The target was a response regulator from Micrococcales, a member of the protein family that relays signals in bacterial two-component systems. The site combined a helix face and neighboring loops into a nonpolar patch with a largely acidic rim. The binder was a nanobody (VHH).

Target sequence: MNTIEGATSPWHVLVVDDDELVLEVASLSLRSVGGFSVETAVDGAHAVEACRVRLPDVVLLDMMMPGMDGAETARAIAQLPGAAGLPIVVLTAKGEAVRDGVGDAPVLAVLEKPFDPMTLPDRLRDVLLRA

Starting nanobody: QVQLQESGGGLVQPGGSLRLSCAASGFTSSDYVDYWVRQAPEKGLEWVSTIRSSDGKTYYKDSVKGRFTVSRDNAKNTLYLQMNSLKPEDAAQYYCARLYVDDDDGRERAYRGQGTQVTVSS

Structure prediction before any mutation:
């Protein structure tokens, strides 16, 4: 929930994943369970363009994408005007949560896959509130 | 080749019951989350219920809580949705889906079955 009571707008999440059915499940989770506003992108290039058009409150980003991977996508988004402090949360395989793939990318947190659609919204909210 | 095959849909009166089945085959991952989703005519896709493979924990959309029960039979590799006290608003095409990590390449993938129709007559 945003900080303005009674007139709150939902947090706007950009979800980035090259599997369109995964995007569908994440969107249903975040909208229906979490009350987020959700936009999706199927790859890093679409994610950067979506951020150029409208900066989300947070990006939820798959680390393992063909072509432009999650770390490259995070760096590209962070270079956009107004996006230097934009929260980016990455999804990665179990056991790779600590260091693999993130390198020097400007990510706020790492969440493990497969995500649980019932807890994903609260996990994301917790990460954002603790930052 | 992975497959999810739904069955058990049909026509039922308001207040009636149906049990949907979803037979899974070809999956090699032991770490996955199964979902029931539905789509009513002229409506978008709607989440219904989830069951997690690792601990069997279940979750439900508020409007079906107490009426629907999701379960798994591991020996048959089959997911079930028991639907009781059915209402006209429950009428939809019901799909089971699985979110899993593919053992071959470590990528997260999703698969959704063909669906089974539930019709609630007035």
């Amino acid at each position: 929930m945003n900080t303005i009571e009674g007139a709150t707008s939902p947090w706007h999440v950009l979800v980035v994943d090259d599997d369109e059915l995964v995007l569908e499940v994440a969107s249903l989770s975040l909208r229906s369970v979490g009350g987020f506003s959700v936009e999706t992108a199927v790859d890093g290039a679409h994610a950067v363009e979506a951020c150029r058009v409208r900066l989300p409150d947070v990006v939820l980003l798959d680390m393992m994408m063909p072509g432009m991977d999650g770390a490259e996508t995070a760096r590209a988004i962070a270079q956009l005007p107004g996006a230097a402090g934009l929260p980016i949360v990455v999804l990665t395989a179990k056991g790779e949560a600590v260091r693999d793939g993130v390198g020097d990318a400007p990510v706020l947190a790492v969440l493990e896959k497969p995500f649980d659609p019932m807890t994903l919204p609260d996990r994301l909210r917790d990460v954002l509130l603790r930052a | 080749q992975v497959q999810l095959q739904e069955s058990g849909g049909g026509l039922v009166q308001p207040g009636g019951s149906l049990r949907l089945s979803c037979a899974a085959s070809g999956f090699t991952s032991s770490d996955y989350v199964d979902y029931w989703v539905r789509q009513a005519p002229e409506k978008g896709l709607e989440w219904v219920s989830t069951i997690r493979s690792s601990d069997g924990k279940t979750y439900y959309k508020d409007s079906v809580k107490g009426r629907f029960t999701v379960s798994r039979d591991n020996a048959k590799n089959t997911l079930y949705l028991q639907m009781n006290s059915l209402k006209p608003e429950d009428a939809a095409q019901y799909y089971c889906a699985r979110l899993y990590v593919d053992d071959d390449d470590g990528r997260e993938r999703a698969y959704r079955g063909q669906g089974t129709q539930v019709t609630v007559s007035s």

Residues were numbered sequentially along each chain, not by an antibody scheme. On the target, L21, V22, V25, P114, F115, P117 and M118 formed the patch, bordered by D17, D18, D19, E24, K113 and D116. In the starting model, binder L99 and A110 of CDR3 lay against the patch, while binder R52, R107 and R112 formed salt bridges with target D116, D18 and E24, respectively.

Nothing here was measured: the structures were predicted, and every effect on binding was inferred from how the model rated the interface. Each mutant was built on and compared with the best design so far, called the template.

## Mutant 1: Y35I + K57A

Binder Y35 in CDR1 rested on target V25, while K57 in CDR2 had no stable partner. Predicted binding was improved, and both substitutions entered the template. I35 now lay against target P117. Binder V33 gained contacts with target P114 and D116, and binder W47 with V25, although the R112 salt bridge and a hydrogen bond from R107 to the target M64 backbone were lost. The smaller side chain may have let this face resettle, but removal of the lysine could also have been responsible.

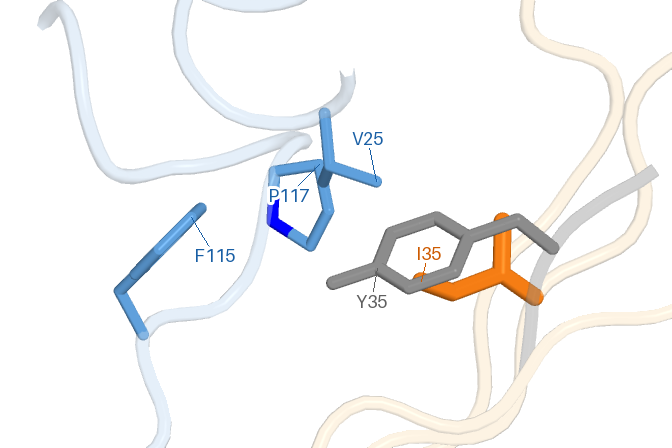
Y35I beside target V25, F115 and P117, with the old side chain gray, the new one orange and target residues blue. These views use one predicted model apiece and draw its polar contacts as dashes; some don't hold up in repeat predictions, and the text doesn't count them.

## Mutant 2: E108F + R109Y

In CDR3, E108 lay against target K113, P114 and F115 and hydrogen-bonded to the F115 backbone, close to the like charge of D17. Binder R109 only grazed target D19 and V22. Computed binding went down sharply, and the nanobody could not be placed with confidence. A phenylalanine side chain cannot make that hydrogen bond and may have been too bulky, though its effect was not separated from that of R109Y.

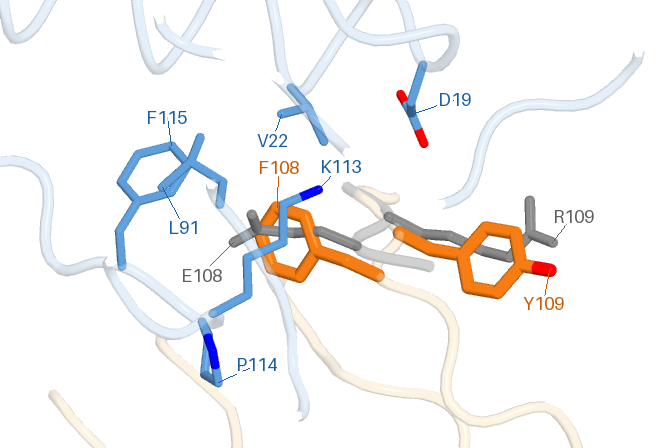
E108F + R109Y with target D19, V22, K113, P114 and F115.

## Mutant 3: Y32G + S54N

Binder Y32 in CDR1 and S54 in CDR2 made marginal contact with target P114 and K94, respectively. The pair was predicted to be deleterious and was dropped. Neither new residue held a contact. Binder I35 shifted from target P117 to V25, and V33 and W47 each lost a contact, despite gains at R52 and A110. Glycine may have loosened CDR1 enough to disturb its neighbors.

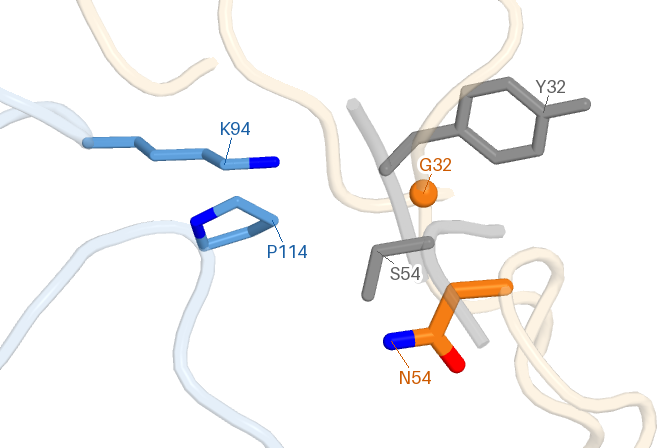
Y32G + S54N near target K94 and P114.

## Mutant 4: G106I + A110L

The backbone of binder G106 hydrogen-bonded to target K113, and A110 sat against L21 and V22 on the target helix. This mutant was far inferior by the score. No reliable complex emerged, so there were no new contacts to interpret. Alanine plausibly fitted a space too shallow for leucine, although a branched residue at 106 could also have strained CDR3.

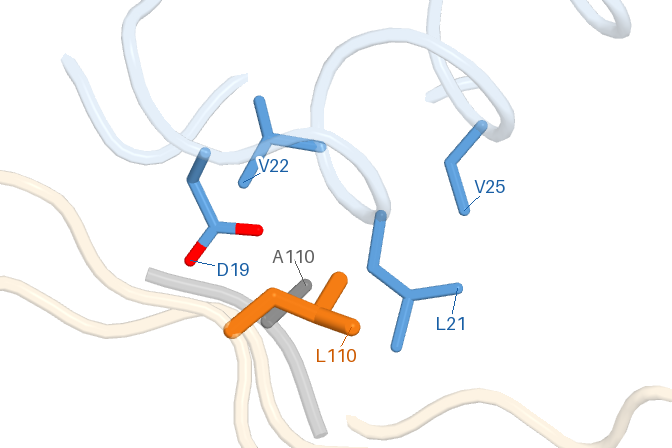
A110L with target D19, L21, V22 and V25.

## Mutant 5: L99F + A110D

Binder L99 contacted target P114 and F115, alongside A110 on target L21 and V22. Predicted binding was greatly reduced, and the binding mode became uncertain. Both substitutions faced the nonpolar patch, where a rigid ring might crowd the target and an aspartate would be costly to bury, especially near target D19.

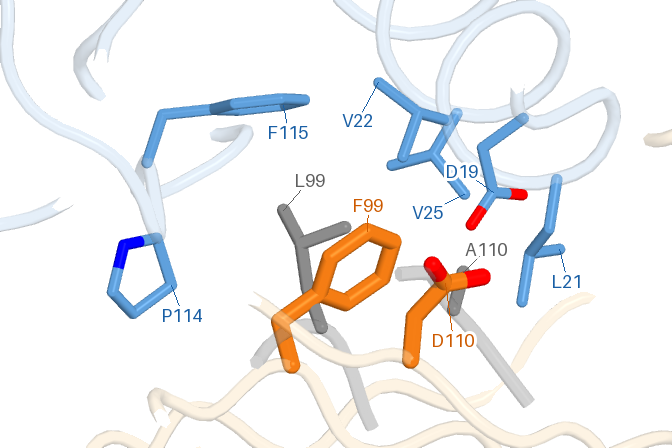
L99F + A110D facing target D19, L21, V22, P114 and F115.

## Mutant 6: D31R + A110K

D31 in CDR1 lightly brushed target K94, K113 and P114, while binder A110 met L21 and V22 on the helix. The combination was predicted to be strongly deleterious, with no dependable placement of the binder. Lysine may have been too long and polar for the alanine's space, and arginine at 31 would have brought positive charge toward target lysines.

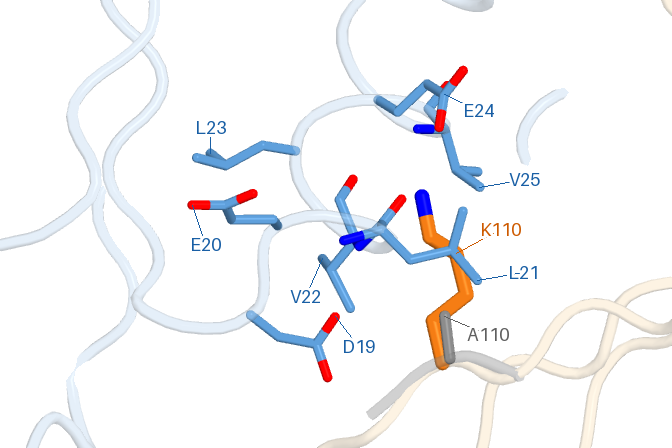
A110K, laid onto the earlier design's pose, along target residues D19 to V25.

## Mutant 7: T50Y + G106Y

T50 in CDR2 hydrogen-bonded to target D116 and lay against D116, P117 and M118. Binder G106 held target K113 through its backbone. Computed binding went down, and the template was retained. Both tyrosines preserved the old interactions, and Y106 also reached target A93. However, binder V33 lost target P114 and D116, and I35 exchanged P117 for V25. The added bulk may have shifted neighboring packing at a cost that the new contacts did not repay.

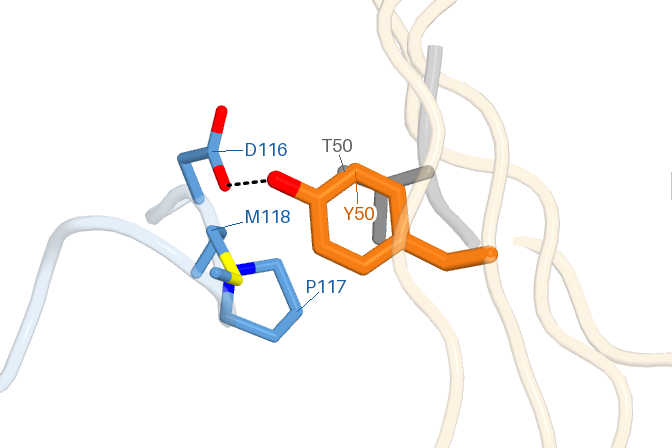
T50Y beside target D116, P117 and M118.

## Mutant 8: Y32L + Y111F

Binder Y32 skimmed target P114, and Y111 in CDR3 skimmed target L21. Predicted binding was essentially unchanged, so neither substitution was kept. The replacements made the same faint contacts, and binder L99 additionally reached target P117. Both positions seemed peripheral enough to accept another sizeable nonpolar residue.

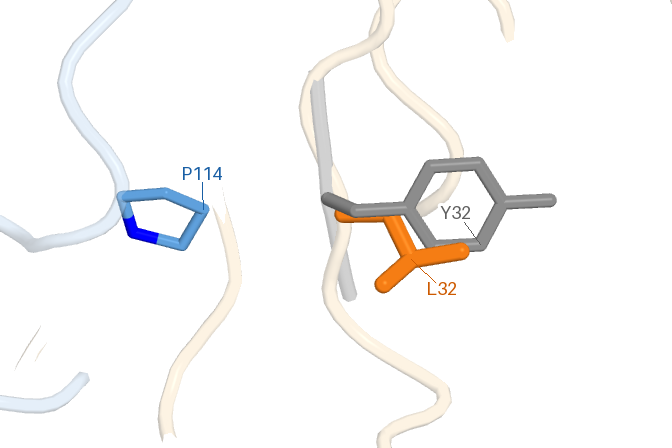
Y32L next to target P114.

## Mutant 9: T50V + L99H

Binder T50 touched target D116 through M118, with a hydrogen bond to D116, while L99 covered target P114 and F115. The score rated this mutant far inferior, and its orientation on the target was unresolved. Valine keeps threonine's shape but lacks its hydroxyl, and histidine brings a polar ring to a nonpolar surface. Either change could have caused the loss.

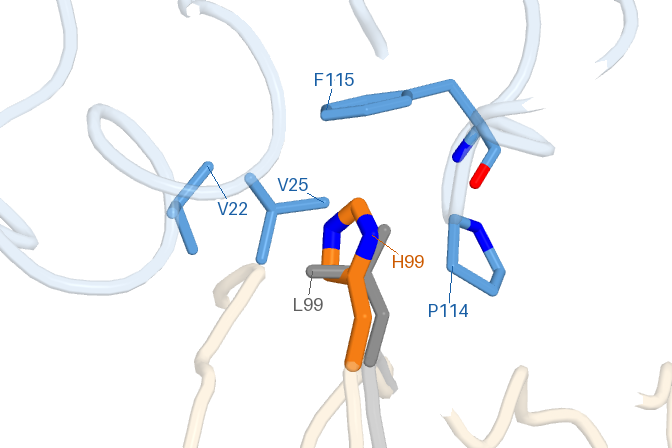
L99H with target V22, V25, P114 and F115.

## Mutant 10: Y32R + L99R

Binder Y32 sat at the fringe of target P114, and L99 rested on both P114 and F115. Computed binding fell steeply, leaving no trustworthy model of the complex. Although the site had an acidic rim, position 99 faced its nonpolar center, where arginine would probably have shed water without finding a countercharge. The contribution of Y32R remained unknown.

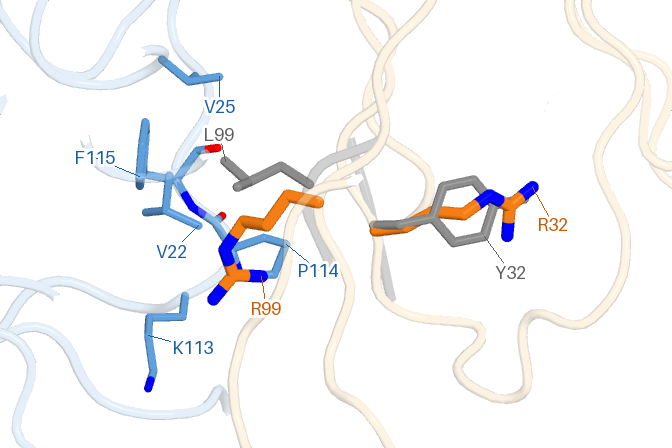
Y32R + L99R, laid onto the earlier design's pose, near target V22, V25, K113, P114 and F115.

## Mutant 11: Y32L + L99M

In the template, Y32 made only glancing contact with target P114, whereas L99 engaged P114 and F115. Predicted binding was reduced. M99 kept target F115 and reached V22 and V25 but left P114, and binder W47 lost target V25, S29 and P117. Because Y32L had been part of a neutral pair in mutant 8, methionine was the likelier cause. Nonpolar character alone apparently did not replace leucine's branched shape.

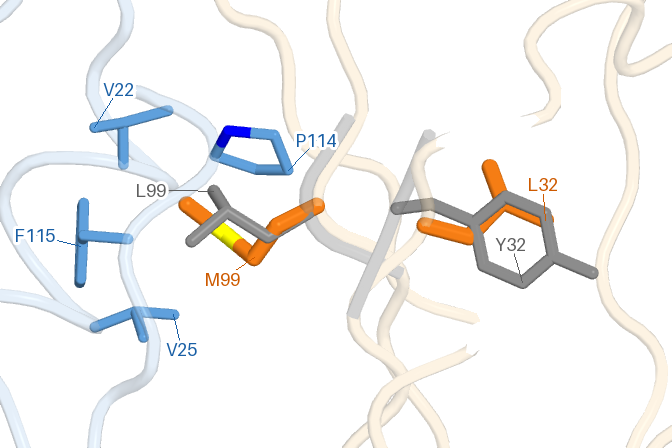
Y32L + L99M with target V22, V25, P114 and F115.

## Mutant 12: S54G + Y111F

Binder S54 and Y111 scarcely reached target K94 and L21, respectively. The pair was predicted to be neutral, and the template stood. G54 had no lasting contact, while F111 still brushed L21. Neither hydroxyl appeared to contribute much to the interface.

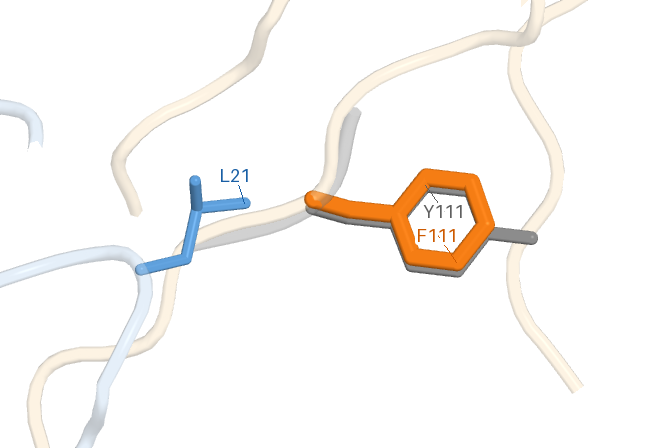
Y111F beside target L21.

## Mutant 13: Y59R + L99F

Y59 in CDR2 lay across target D116, M118 and T119, and binder L99 across P114 and F115. The substitutions were computed to be highly unfavorable, and the prediction did not settle on a binding mode. Arginine might have paired with target D116, but perhaps at the expense of aromatic packing on M118. L99F had also appeared in mutant 5, raising the suspicion that its ring fitted poorly.

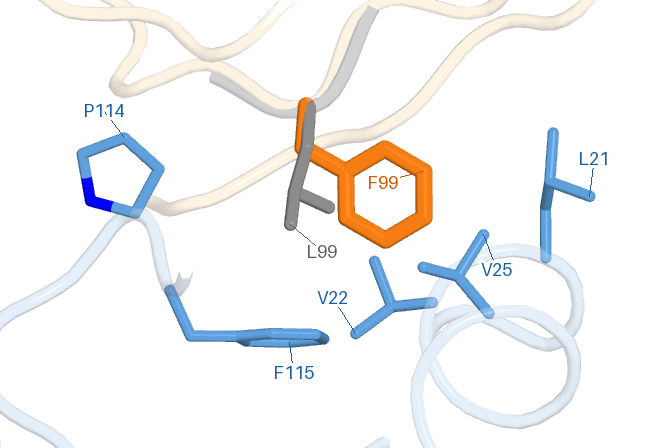
L99F, laid onto the earlier design's pose, among target L21, V22, V25, P114 and F115.

## Mutant 14: L99F + G106W

Binder L99 and G106 engaged the same target loop, the first at P114 and F115 and the second through a backbone hydrogen bond to K113. Predicted binding was severely reduced, with no credible docked arrangement. Two larger aromatic residues may have kept CDR3 from seating. Every mutant containing L99F had now fared badly, although none tested it alone.

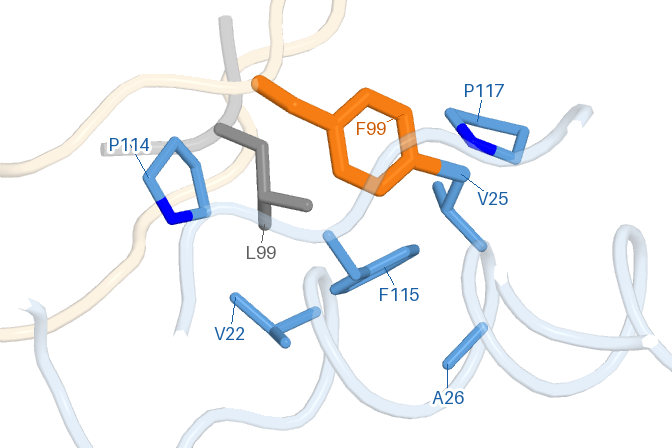
L99F surrounded by target V22, V25, A26, P114, F115 and P117.

## Mutant 15: D103E + E108Q

D103 in CDR3 had no persistent target contact. Binder E108 touched target K113, P114 and F115 and hydrogen-bonded to the F115 backbone, with its carboxylate near target D17. Computed binding went up, and this mutant became the template.

Q108 kept the hydrogen bond and nestled against target V22, K113 and F115. Binder E103 remained out of contact, and W47 lost target S29. Glutamine has nearly the shape of glutamate without the charge, so relief of repulsion from D17 was the likely explanation, though a contribution from D103E was not excluded.

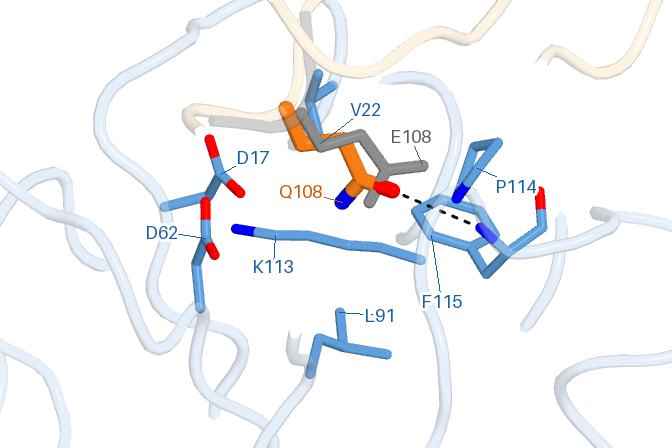
E108Q with target D17, V22, D62, K113 and F115.

## Mutant 16: V101Y + Q108Y

V101 in CDR3 leaned on target K113 and P114. Binder Q108 contacted target V22, K113 and F115 and bonded to the F115 backbone. The mutant was markedly inferior by the score, and its interface could not be modelled reliably. As in mutant 2, an aromatic ring at 108 may have overfilled a recess suited to a slender polar side chain. Tyrosine at 101 could have added to the crowding.

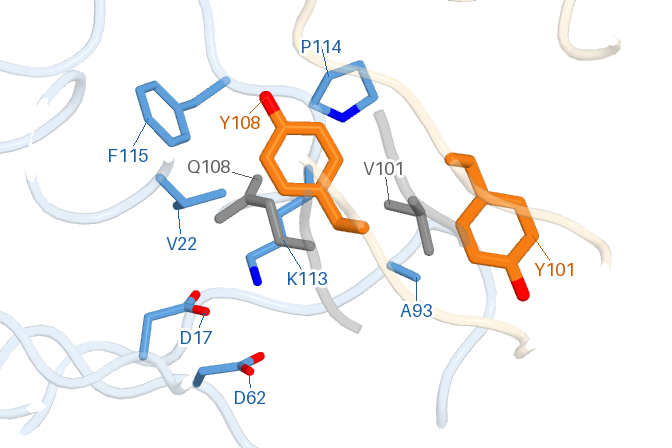
V101Y + Q108Y near target D17, V22, K113, P114 and F115.

## Mutant 17: I35Y + D105T

Binder I35, a tyrosine in the starting design, rested on target P117, and D105 in CDR3 just reached target M64. The pair was predicted to be beneficial and was carried forward. Y35 returned to target V25, while T105 stayed at the edge of M64. Elsewhere, binder R109 gained a salt bridge to target D19, and R112 a contact with target L21. Removing a negative charge may have helped CDR3 settle against the acidic rim, but the two substitutions were not tested separately.

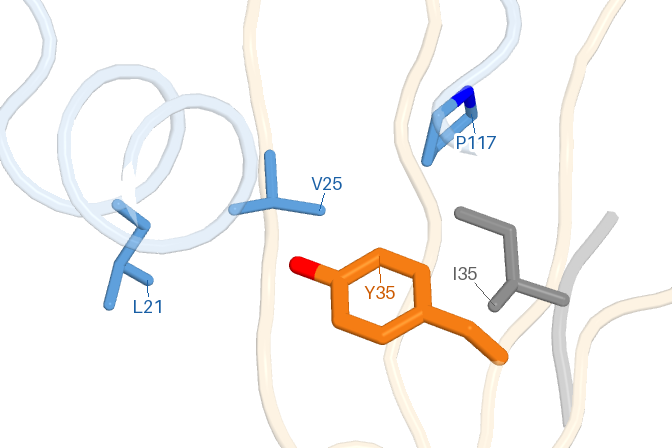
I35Y beside target L21, V25 and P117.

## The resulting design

Mutant 17 was the best design overall. With position 35 restored, it differed from the start by K57A + D103E + D105T + E108Q. Its predicted binding was greatly improved over the starting nanobody, although confidence in the modelled interface was only moderate.

Final nanobody: QVQLQESGGGLVQPGGSLRLSCAASGFTSSDYVDYWVRQAPEKGLEWVSTIRSSDGATYYKDSVKGRFTVSRDNAKNTLYLQMNSLKPEDAAQYYCARLYVDEDTGRQRAYRGQGTQVTVSS

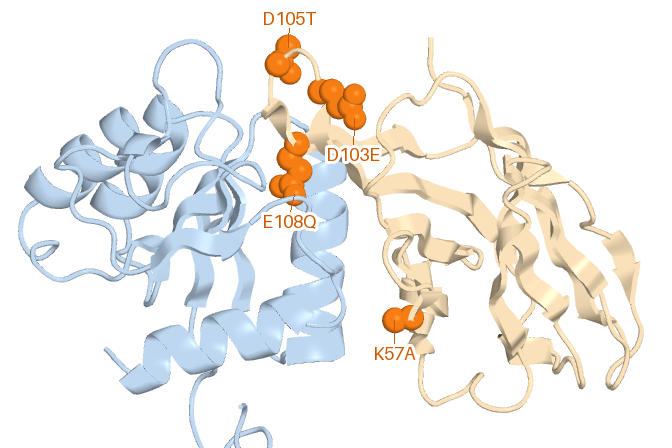
The whole final complex, with the target pale blue, the binder pale orange and side chains that differ from the start as orange spheres.

## What the predictions favored

CDR3 carried most of the modelled interface. The predictions favored leucine at binder position 99, against target V22, P114, F115 and P117, and a small alanine at 110, against L21 and V22. At 108 they favored a neutral, slender glutamine that could hydrogen-bond to the target F115 backbone without repelling D17. The compact V101 and the backbone of G106 secured target K113.

Around this core, binder arginines 52, 107, 109 and 112 paired with target D116, D18, D19 and E24, respectively, and the aromatic W47 and Y59 covered target M118. Binder positions 32, 54 and 111 tolerated some substitutions without predicted gain. Position 35 showed no clear preference between tyrosine and isoleucine, since each arrived in an improved mutant.

Because substitutions came in pairs, these preferences remained inferences. The predictions argued against aromatic, polar or charged residues at binder position 99, larger or charged ones at 110, rings at 108 and added bulk at 106. They favored modest, close-fitting side chains at the center, with positive charge reserved for the target's acidic rim.